# Mutating a nanobody against a winged helix-turn-helix regulator

The surface this nanobody covers is a mix of helices, strands and loops, where hydrophobic side chains lie among arginines and lysines. It belongs to a winged helix-turn-helix transcriptional regulator from a Candidatus Saccharibacteria bacterium. All structures and binding outcomes here come from computation, and none has been measured.

Target sequence: MLDNLSEEELLIIHRGFYVFGDSTSLKILYELNKFGDKNFSDLRDHLNINPASLSKKLKVLIEVGLVVADRTHDNLRVFYSIGKHRRALRKFLESFEKISKQL

Starting nanobody: QVQLVESGGGLVQAGDSLRLSCAASGRTSSLVAMGWFRQAPGKERERVASIIPIDDDTDYADSVKGRFTISRDNAKRTLYLQMNTLKPEDTAVYYCAANDEDEKDYWGQGTQVTVSS

This is the structural model for those sequences.
């Protein structure tokens, strides 16, 4: 039941569903899920996306908890990975794919 | 195309506090990470603290945990290092550093911090 959600909680949920309707955000999620952690330039080049768009998509993906940004211990290199709910995300995407193929 | 300028270093006594500032200019929106490094004479440069601008996640070297705090003011394009309970072993040149979307590193010229016993 989604009763008693704050306005802030509803906004976070709305942004999450918007992510799944956005083809670029889905490509980022599939890339990270399939190939593991990637830095910004690898994502940009592999997905052929301009830097400003990638940055905006990553910010939303991090805000909703689907992606995390992390770093190596000895430098300032940043990599992006799927958040701590990887199994739940995978099951959700598989279920959505099955439903979409029946439409 | 990013310039970093440190300030706030100096000579202090053991137990004192100092706050370092790093003013960033240029294409600062392209930065994916920022941090503070230090180098004492005859030693290798080491990371002291880092912050990821996208979520403000922070990380610290074990030797400074609980004493130092990294923070930033996005509106002023400034990175800070609050250094509390300073020890003589904290004596070093402190460098502001950043990494951008193309994996390019940027460094400031450094500011000297000297902690006398």
């Amino acid at each position: 039941m989604l009763d008693n959600l704050s306005e802030e909680e509803l906004l976070i949920i709305h942004r999450g569903f918007y992510v799944f309707g956005d083809s670029t955000s889905l490509k980022i999620l599939y890339e990270l899920n399939k190939f593991g952690d990637k830095n910004f330039s690898d994502l940009r080049d592999h997905l052929n996306i301009n830097p400003a768009s990638l940055s905006k998509k990553l910010k939303v993906l991090i805000e909703v908890g689907l992606v995390v940004a992390d770093r190596t211990h000895d430098n300032l290199r940043v990599f992006y990975s799927i958040g701590k709910h990887r199994r739940a995300l995978r099951k959700f995407l598989e279920s959505f794919e099955k439903i979409s193929k029946q439409l | 195309q990013v310039q970093l300028v440190e300030s706030g270093g100096g000579l202090v006594q053991a137990g004192d506090s100092l706050r370092l500032s790093c003013a960033a200019s240029g294409r600062t929106s392209s930065l994916v990470a920022m941090g503070w490094f230090r180098q004492a004479p005859g030693k290798e440069r080491e990371r002291v603290a880092s912050i990821i601008p996208i979520d403000d996640d922070t990380d610290y070297a074990d030797s400074v945990k609980g004493r130092f705090t990294i923070s930033r003011d996005n509106a002023k394009r400034t990175l800070y290092l609050q250094m509390n309970t300073l020890k003589p072993e904290d004596t070093a040149v402190y460098y502001c550093a950043a990494n951008d979307e193309d994996e390019k590193d940027y460094w400031g010229q450094g500011t000297q911090v000297t902690v006398s016993s």

Residues are numbered sequentially along each chain, without an antibody numbering scheme. At the start, the binder's CDR2 loop reaches from the target's helical L58, K59 and I62 to its strand residues A69, D70 and R71. CDR1 touches the target's L76 and V78, the framework meets the loop around H73, and CDR3 brings acidic side chains to R44 and R77.

Each trial mutates the best design so far, called the reference, which is initially the starting nanobody. Mutations come in pairs, so an outcome belongs to both.

## Trial 1: D102L+E103R

What D102L+E103R does to predicted binding, relative to the reference, is reduce it sharply. In the reference, these CDR3 acids form salt bridges with the target's R44 and R77, and E103 also hydrogen bonds to its N39. The variant cannot be placed with confidence. Leucine cannot pair with a charge, and arginine would face another arginine, so both changes are plausible culprits.

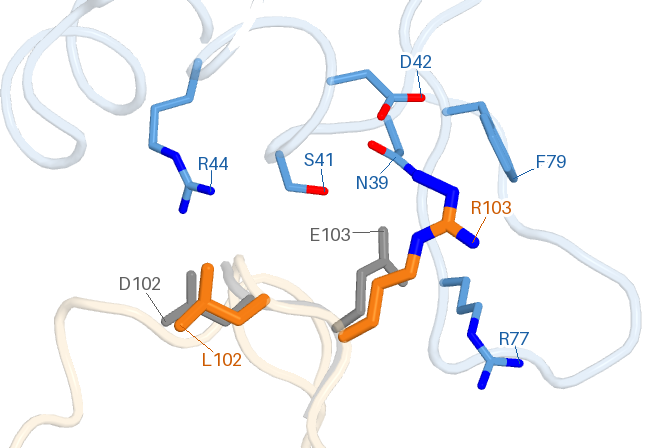
D102L+E103R near the target's N39, R44 and R77, with old side chains in gray, new ones in orange and target residues in blue. The close-ups each come from a single predicted structure, whose polar contacts are dashed; the description keeps to bonds found in a majority of the models.

## Trial 2: T58A+D102S

Where T58A+D102S is made, the binder's predicted affinity slips. Position 58 in CDR2 only grazes the target's R71, whether threonine or alanine. Serine at 102 gives up the salt bridge to the target's R44, and the binder's framework R47 loses several loop contacts. The missing charge pair is a likely cost.

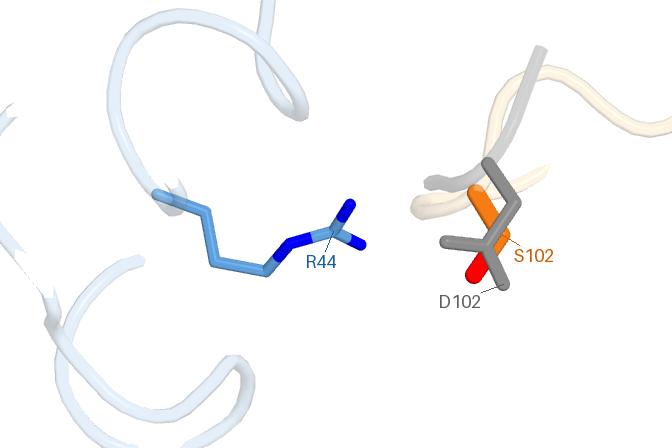
D102S beside the target's R44.

## Trial 3: V32I+A33W

Applied to this binder, V32I+A33W is predicted to be highly detrimental to binding. In CDR1, the original valine rests on the target's V78 and the alanine on its L76. No reliable pose emerges for the variant. Tryptophan may be too bulky for a spot that alanine already reaches, though isoleucine is not cleared.

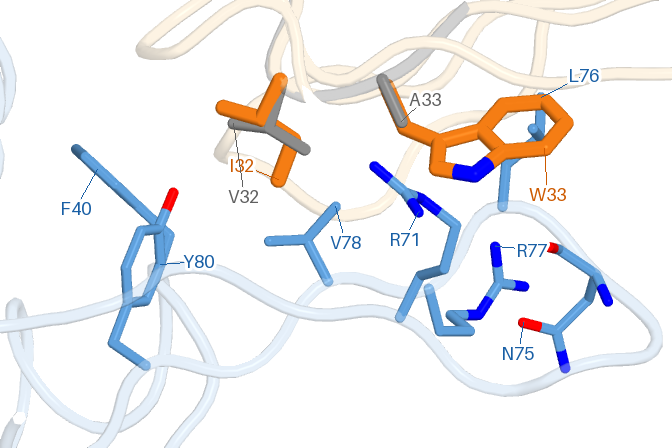
V32I+A33W laid onto the earlier design's pose, near the target's F40, L76, V78 and Y80.

## Trial 4: E101Q+D105E

If E101Q+D105E is tested, it should come out ahead of the reference. In CDR3, glutamine at 101 keeps the glutamate's packing on the target's F40 and adds two hydrogen bonds, one to its S55 and one backbone to backbone with its S41. Position 105 loses its salt bridge to the target's R77 and finds no steady partner, while the binder's R47 sheds the same contacts as in trial 2. The new bonds may outweigh those losses. This variant becomes the reference.

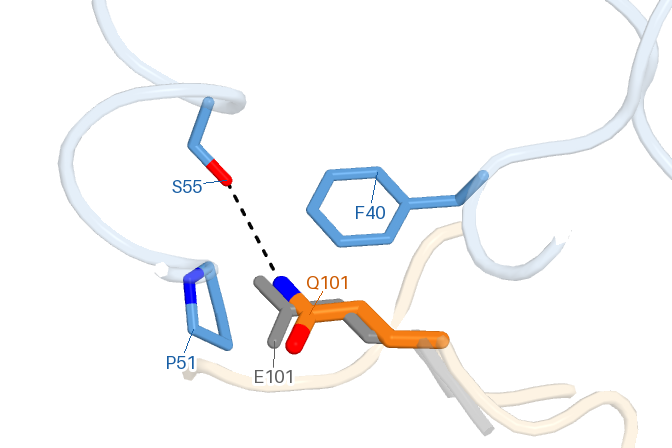
E101Q beside the target's F40, P51 and S55.

## Trial 5: D55Y+D59T

From what the model says, D55Y+D59T likely diminishes binding. In CDR2, tyrosine at 55 packs against the target's I62, which aspartate only brushed. Threonine at 59, however, loosens contact with the target's R71, and the binder's R47 loses a hydrogen bond to the backbone of target H73. The added packing may not repay the removal of an acid near arginine.

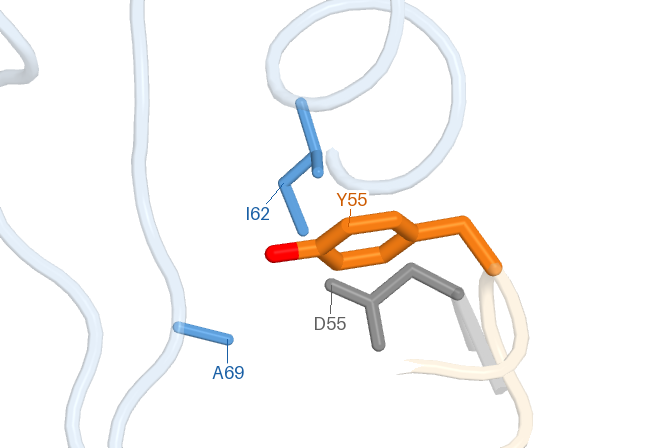
D55Y near the target's I62 and A69.

## Trial 6: I54F+D57H

The computed effect of I54F+D57H, relative to the reference, is a steep drop in binding, with no trustworthy pose. In CDR2, I54 lies against the target's helical L58, K59 and I62, while D57 holds its R71 by a salt bridge and a backbone hydrogen bond. A rigid ring may fit the helix poorly, and histidine cannot supply the negative charge.

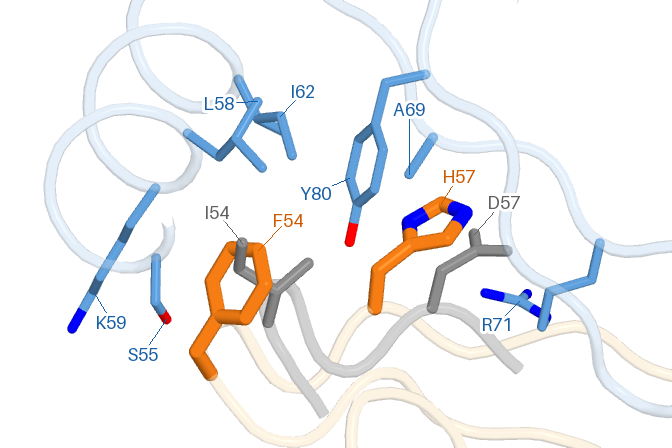
I54F+D57H near the target's L58, K59, I62 and R71.

## Trial 7: Q101M+D102S

With Q101M+D102S, modelled affinity falls a long way. Methionine still packs on the target's F40 but loses the hydrogen bonds to its S41 and S55, and serine again forfeits the bridge to its R44. The binder's F37 and N99 gain contacts with target N75 and L76, apparently too little to replace the lost polar anchors.

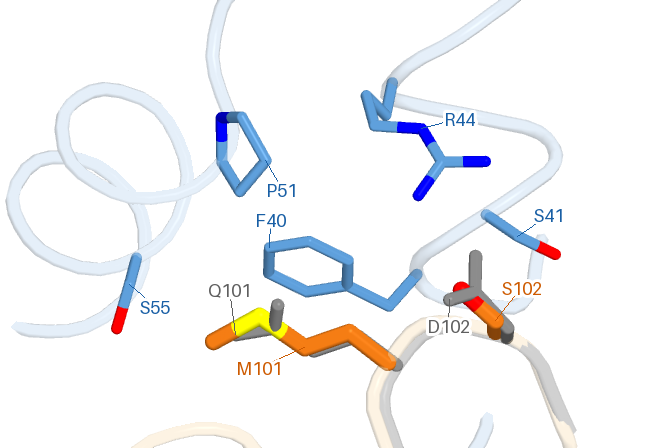
Q101M+D102S near the target's F40, S41, R44 and S55.

## Trial 8: I54R+T58S

I54R+T58S is predicted to do serious harm to binding. The model cannot settle on a pose. Arginine replaces the isoleucine that packs on the target's helix, bringing positive charge close to its K59. That looks more disruptive than trimming the binder's T58, which hardly touches the target.

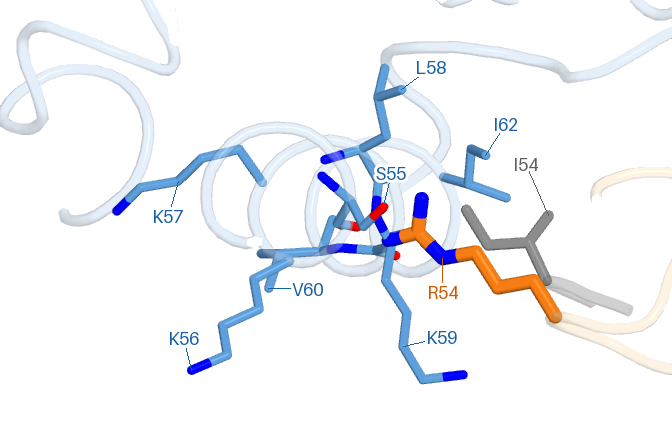
I54R laid onto the earlier design's pose, near the target's L58, K59 and I62.

## Trial 9: T58W+Q101T

Put to the test, T58W+Q101T should finish far behind the reference. The variant has no dependable pose. Threonine at 101 is probably too short to reach the target's S55 as glutamine does, while tryptophan at 58 adds considerable bulk near its R71. Either could be responsible.

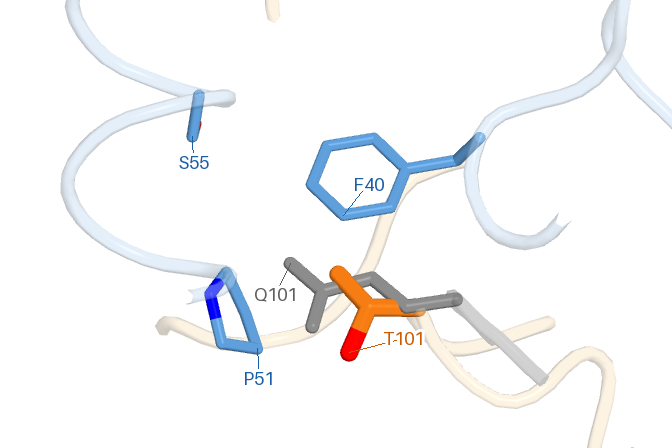
Q101T near the target's F40, P51 and S55.

## Trial 10: I54Q+N99W

According to the model, I54Q+N99W likely weakens binding severely. Glutamine puts a polar amide where isoleucine met the target's L58 and I62. In CDR3, tryptophan replaces a small residue already packed against the target's L76. Poor chemical matching and crowding are both possible, but no confident structure is available to distinguish them.

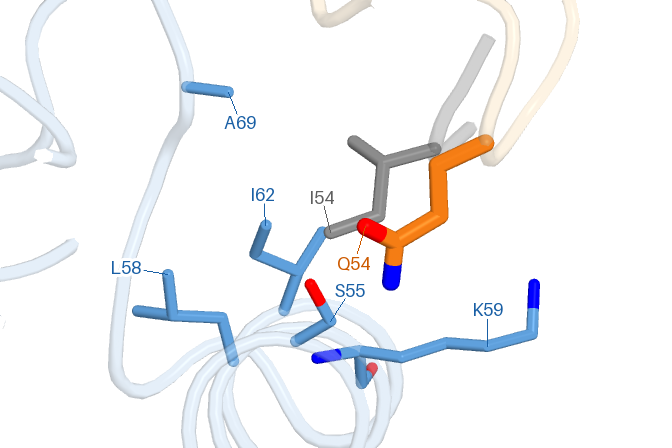
I54Q laid onto the earlier design's pose, near the target's L58, K59 and I62.

## Trial 11: D59G+A97I

What D59G+A97I does to computed binding is cut it drastically, leaving the pose uncertain. Glycine removes the side chain that leans on the target's R71 and may loosen CDR2. A97, at the base of CDR3, scarcely meets the target's L76, so direct contacts say little about what isoleucine does there.

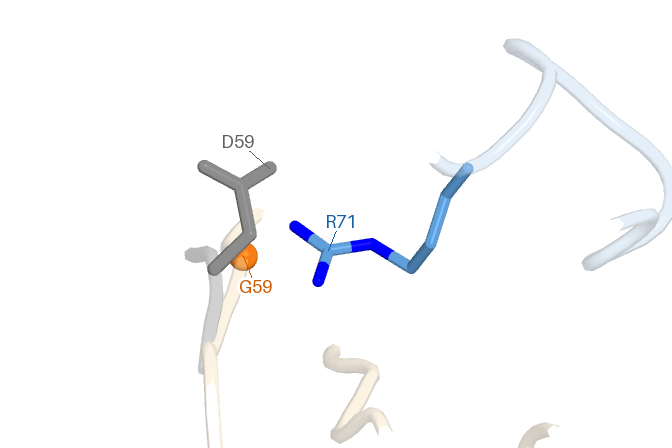
D59G beside the target's R71.

## Trial 12: I52E+A98M

Where I52E+A98M is made, expected affinity plunges and no convincing complex forms in the model. I52 in CDR2 spans the target's strand residues A69, D70, R71 and V78. Glutamate would put a charge into that packing, near the acidic D70. Methionine enlarges a CDR3 residue that only skims the target's L76, and its share is unclear.

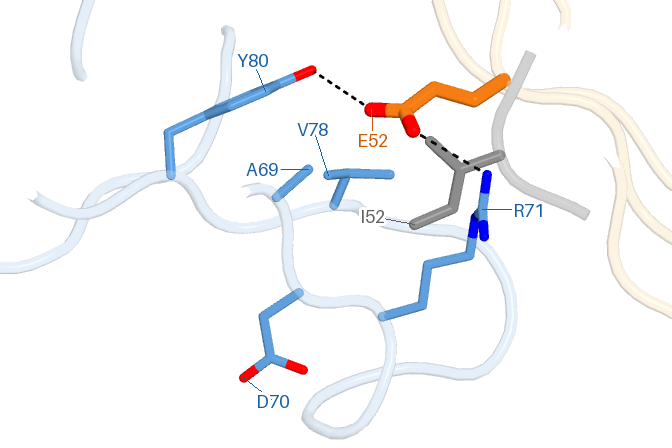
I52E among the target's A69, D70, R71 and V78.

## Trial 13: I54F+D59R

On this binder, I54F+D59R is predicted to be very damaging to binding. As in trial 6, a variant with phenylalanine at 54 cannot be positioned reliably. That casts suspicion on the ring, but its partner is again a suspect too: arginine at 59 replaces an acid beside the target's R71 with a like charge.

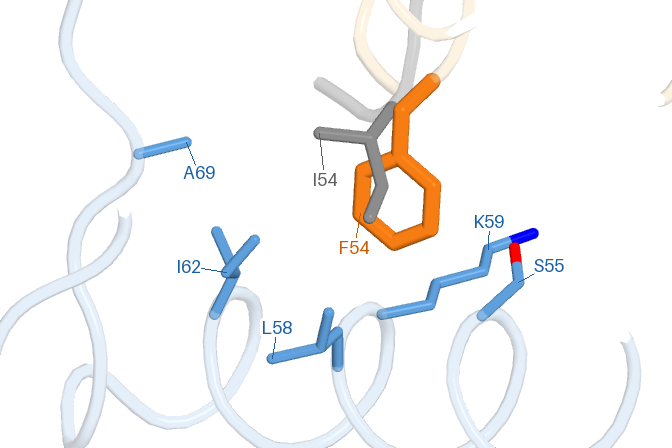
I54F near the target's L58, K59 and I62.

## Trial 14: I54L+E103S

If I54L+E103S is tested, it should outperform the reference. Leucine keeps the packing on the target's L58 and K59 and the backbone hydrogen bond to K59, though it lets go of I62. Serine gives up glutamate's bonds to the target's N39 and R77.

Elsewhere, the binder's framework F37 gains packing on target H73 and D74, and its R47 swaps a hydrogen bond to H73 for packing. The binder's I52 and D59 lose packing on target V78 and R71. The gain may come from this slight reseating, since neither mutated residue adds a contact. The variant is the new reference.

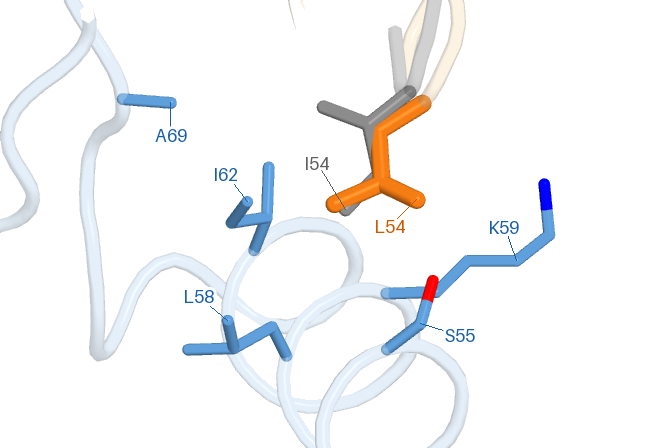
I54L near the target's L58, K59 and I62.

## Trial 15: I51Y+N99D

The model says I51Y+N99D likely diminishes binding greatly. In the reference, the binder's N99 packs on the target's L76 and hydrogen bonds to the backbone of its N75. Aspartate keeps only faint contacts, perhaps because it lacks asparagine's hydrogen bond donor. Tyrosine at 51 in CDR2 loses isoleucine's light touch on target R71, and the binder's F37 shifts from target H73 and D74 to N75.

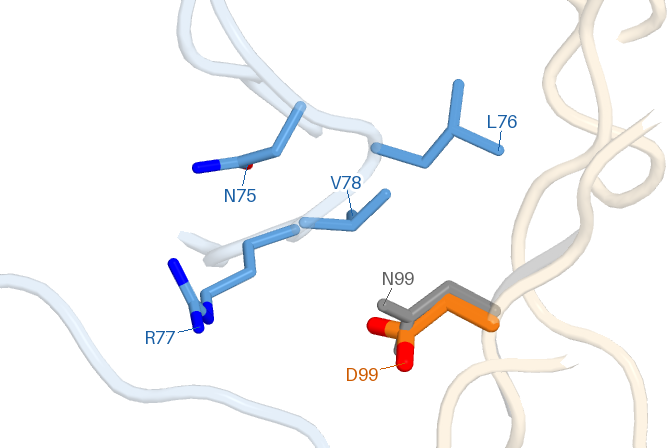
N99D near the target's N75, L76, R77 and V78.

## Trial 16: V32E+D55N

What V32E+D55N does to predicted binding, relative to the reference, is improve it. Valine at 32 packed only on the target's V78. Glutamate keeps that contact, extends to its F40 and Y80, and hydrogen bonds to Y80. A longer chain with a polar tip seems well suited to this aromatic patch. Asparagine at 55 packs on the target's I62 as aspartate now did, so the contacts point toward E32 without isolating it. Both mutations enter the reference.

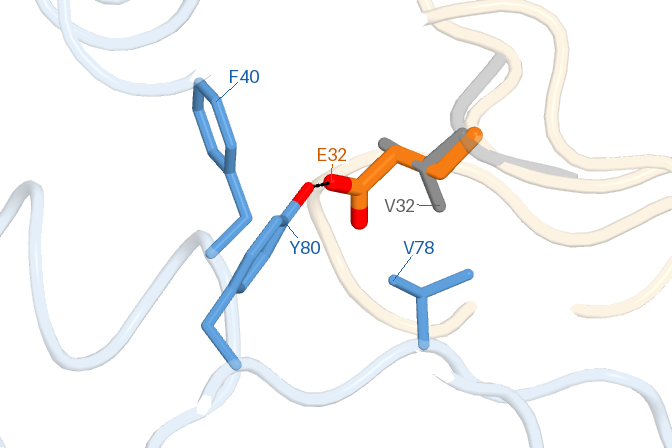
V32E beside the target's F40, V78 and Y80.

## Trial 17: L54I+E105D

When L54I+E105D is introduced, predicted affinity declines. Both positions return to their starting residues and regain old contacts: I54 with the target's I62, and D105 with its R77, in place of glutamate's hydrogen bond to its N75. The binder's I52 and D59 also recover packing. But its F37 leaves target H73 and D74, and its E32 leaves target V78. This mirrors trial 14 and suggests that the framework's seating matters more than the recovered contacts.

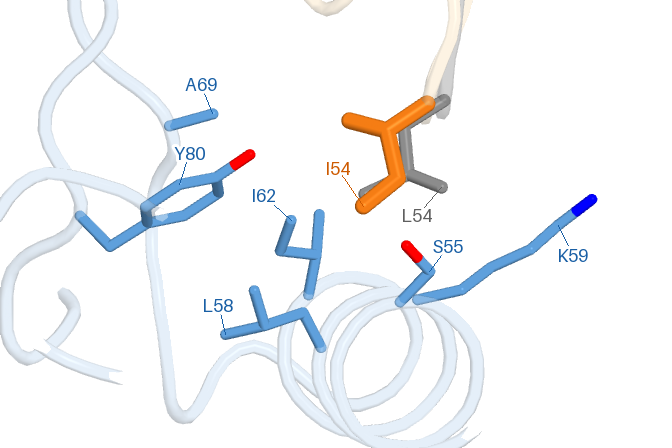
L54I near the target's L58, K59 and I62.

## Trial 18: D59G+Q101R

Applied to the reference, D59G+Q101R is predicted to be strongly detrimental to binding. Arginine at 101 packs on the target's F40 and hydrogen bonds to its S55, but the backbone bond to its S41 disappears. Glycine at 59 barely meets the target's R71. The binder's R47 now sits close to that arginine, and its F37 loses target H73. The removed aspartate may have been easing repulsion between the two positive charges.

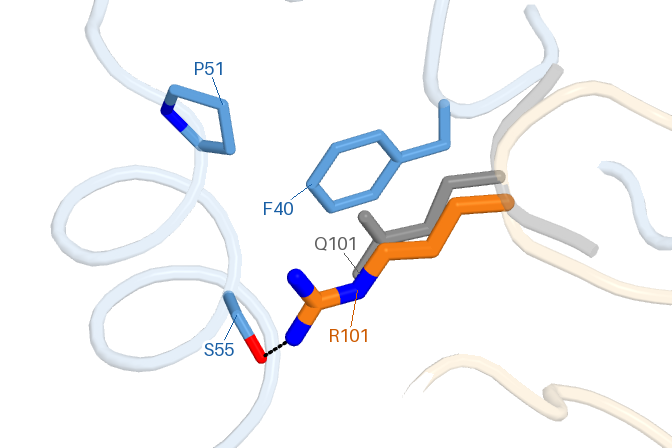
Q101R near the target's F40, P51 and S55.

## The resulting design

The best design is the reference from trial 16, carrying V32E+I54L+D55N+E101Q+E103S+D105E. It is predicted to bind far better than the starting nanobody, with a confidently modelled interface.

Final sequence: QVQLVESGGGLVQAGDSLRLSCAASGRTSSLEAMGWFRQAPGKERERVASIIPLNDDTDYADSVKGRFTISRDNAKRTLYLQMNTLKPEDTAVYYCAANDQDSKEYWGQGTQVTVSS

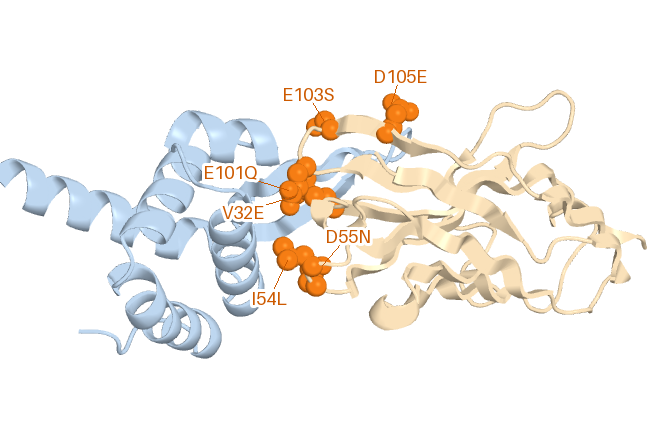
The whole final complex, with the target in pale blue, the binder in pale orange and side chains that differ from the start as orange spheres.

## What this target wants

On the target's L58 and K59, the predictions favor a branched aliphatic residue at binder position 54, with leucine in the best design. Next to it they favor keeping I52 across the target's strand, and S50, D57 and D59 around its R71.

Near the target's F40, they favor longer side chains with polar ends: glutamate at 32, which bonds to target Y80, and glutamine at 101, where the backbone bonds to target S41. Aspartate at 102 pairs with target R44, and every variant without it fares worse. The salt bridges to target R77 appear dispensable, since the best design has serine at 103 and a glutamate at 105 that bonds to target N75.

Around the target's H73 to L76, the predictions favor small A33, a hydrogen bond donor at N99, and framework F37 and R47 seated against the loop.

They disfavor added arginines near this already basic surface, aromatic bulk at 33, 54 or 99, and polar replacements at 52 or 54. Each of those warnings rests on paired mutations, so it is firmest where several different pairs agree.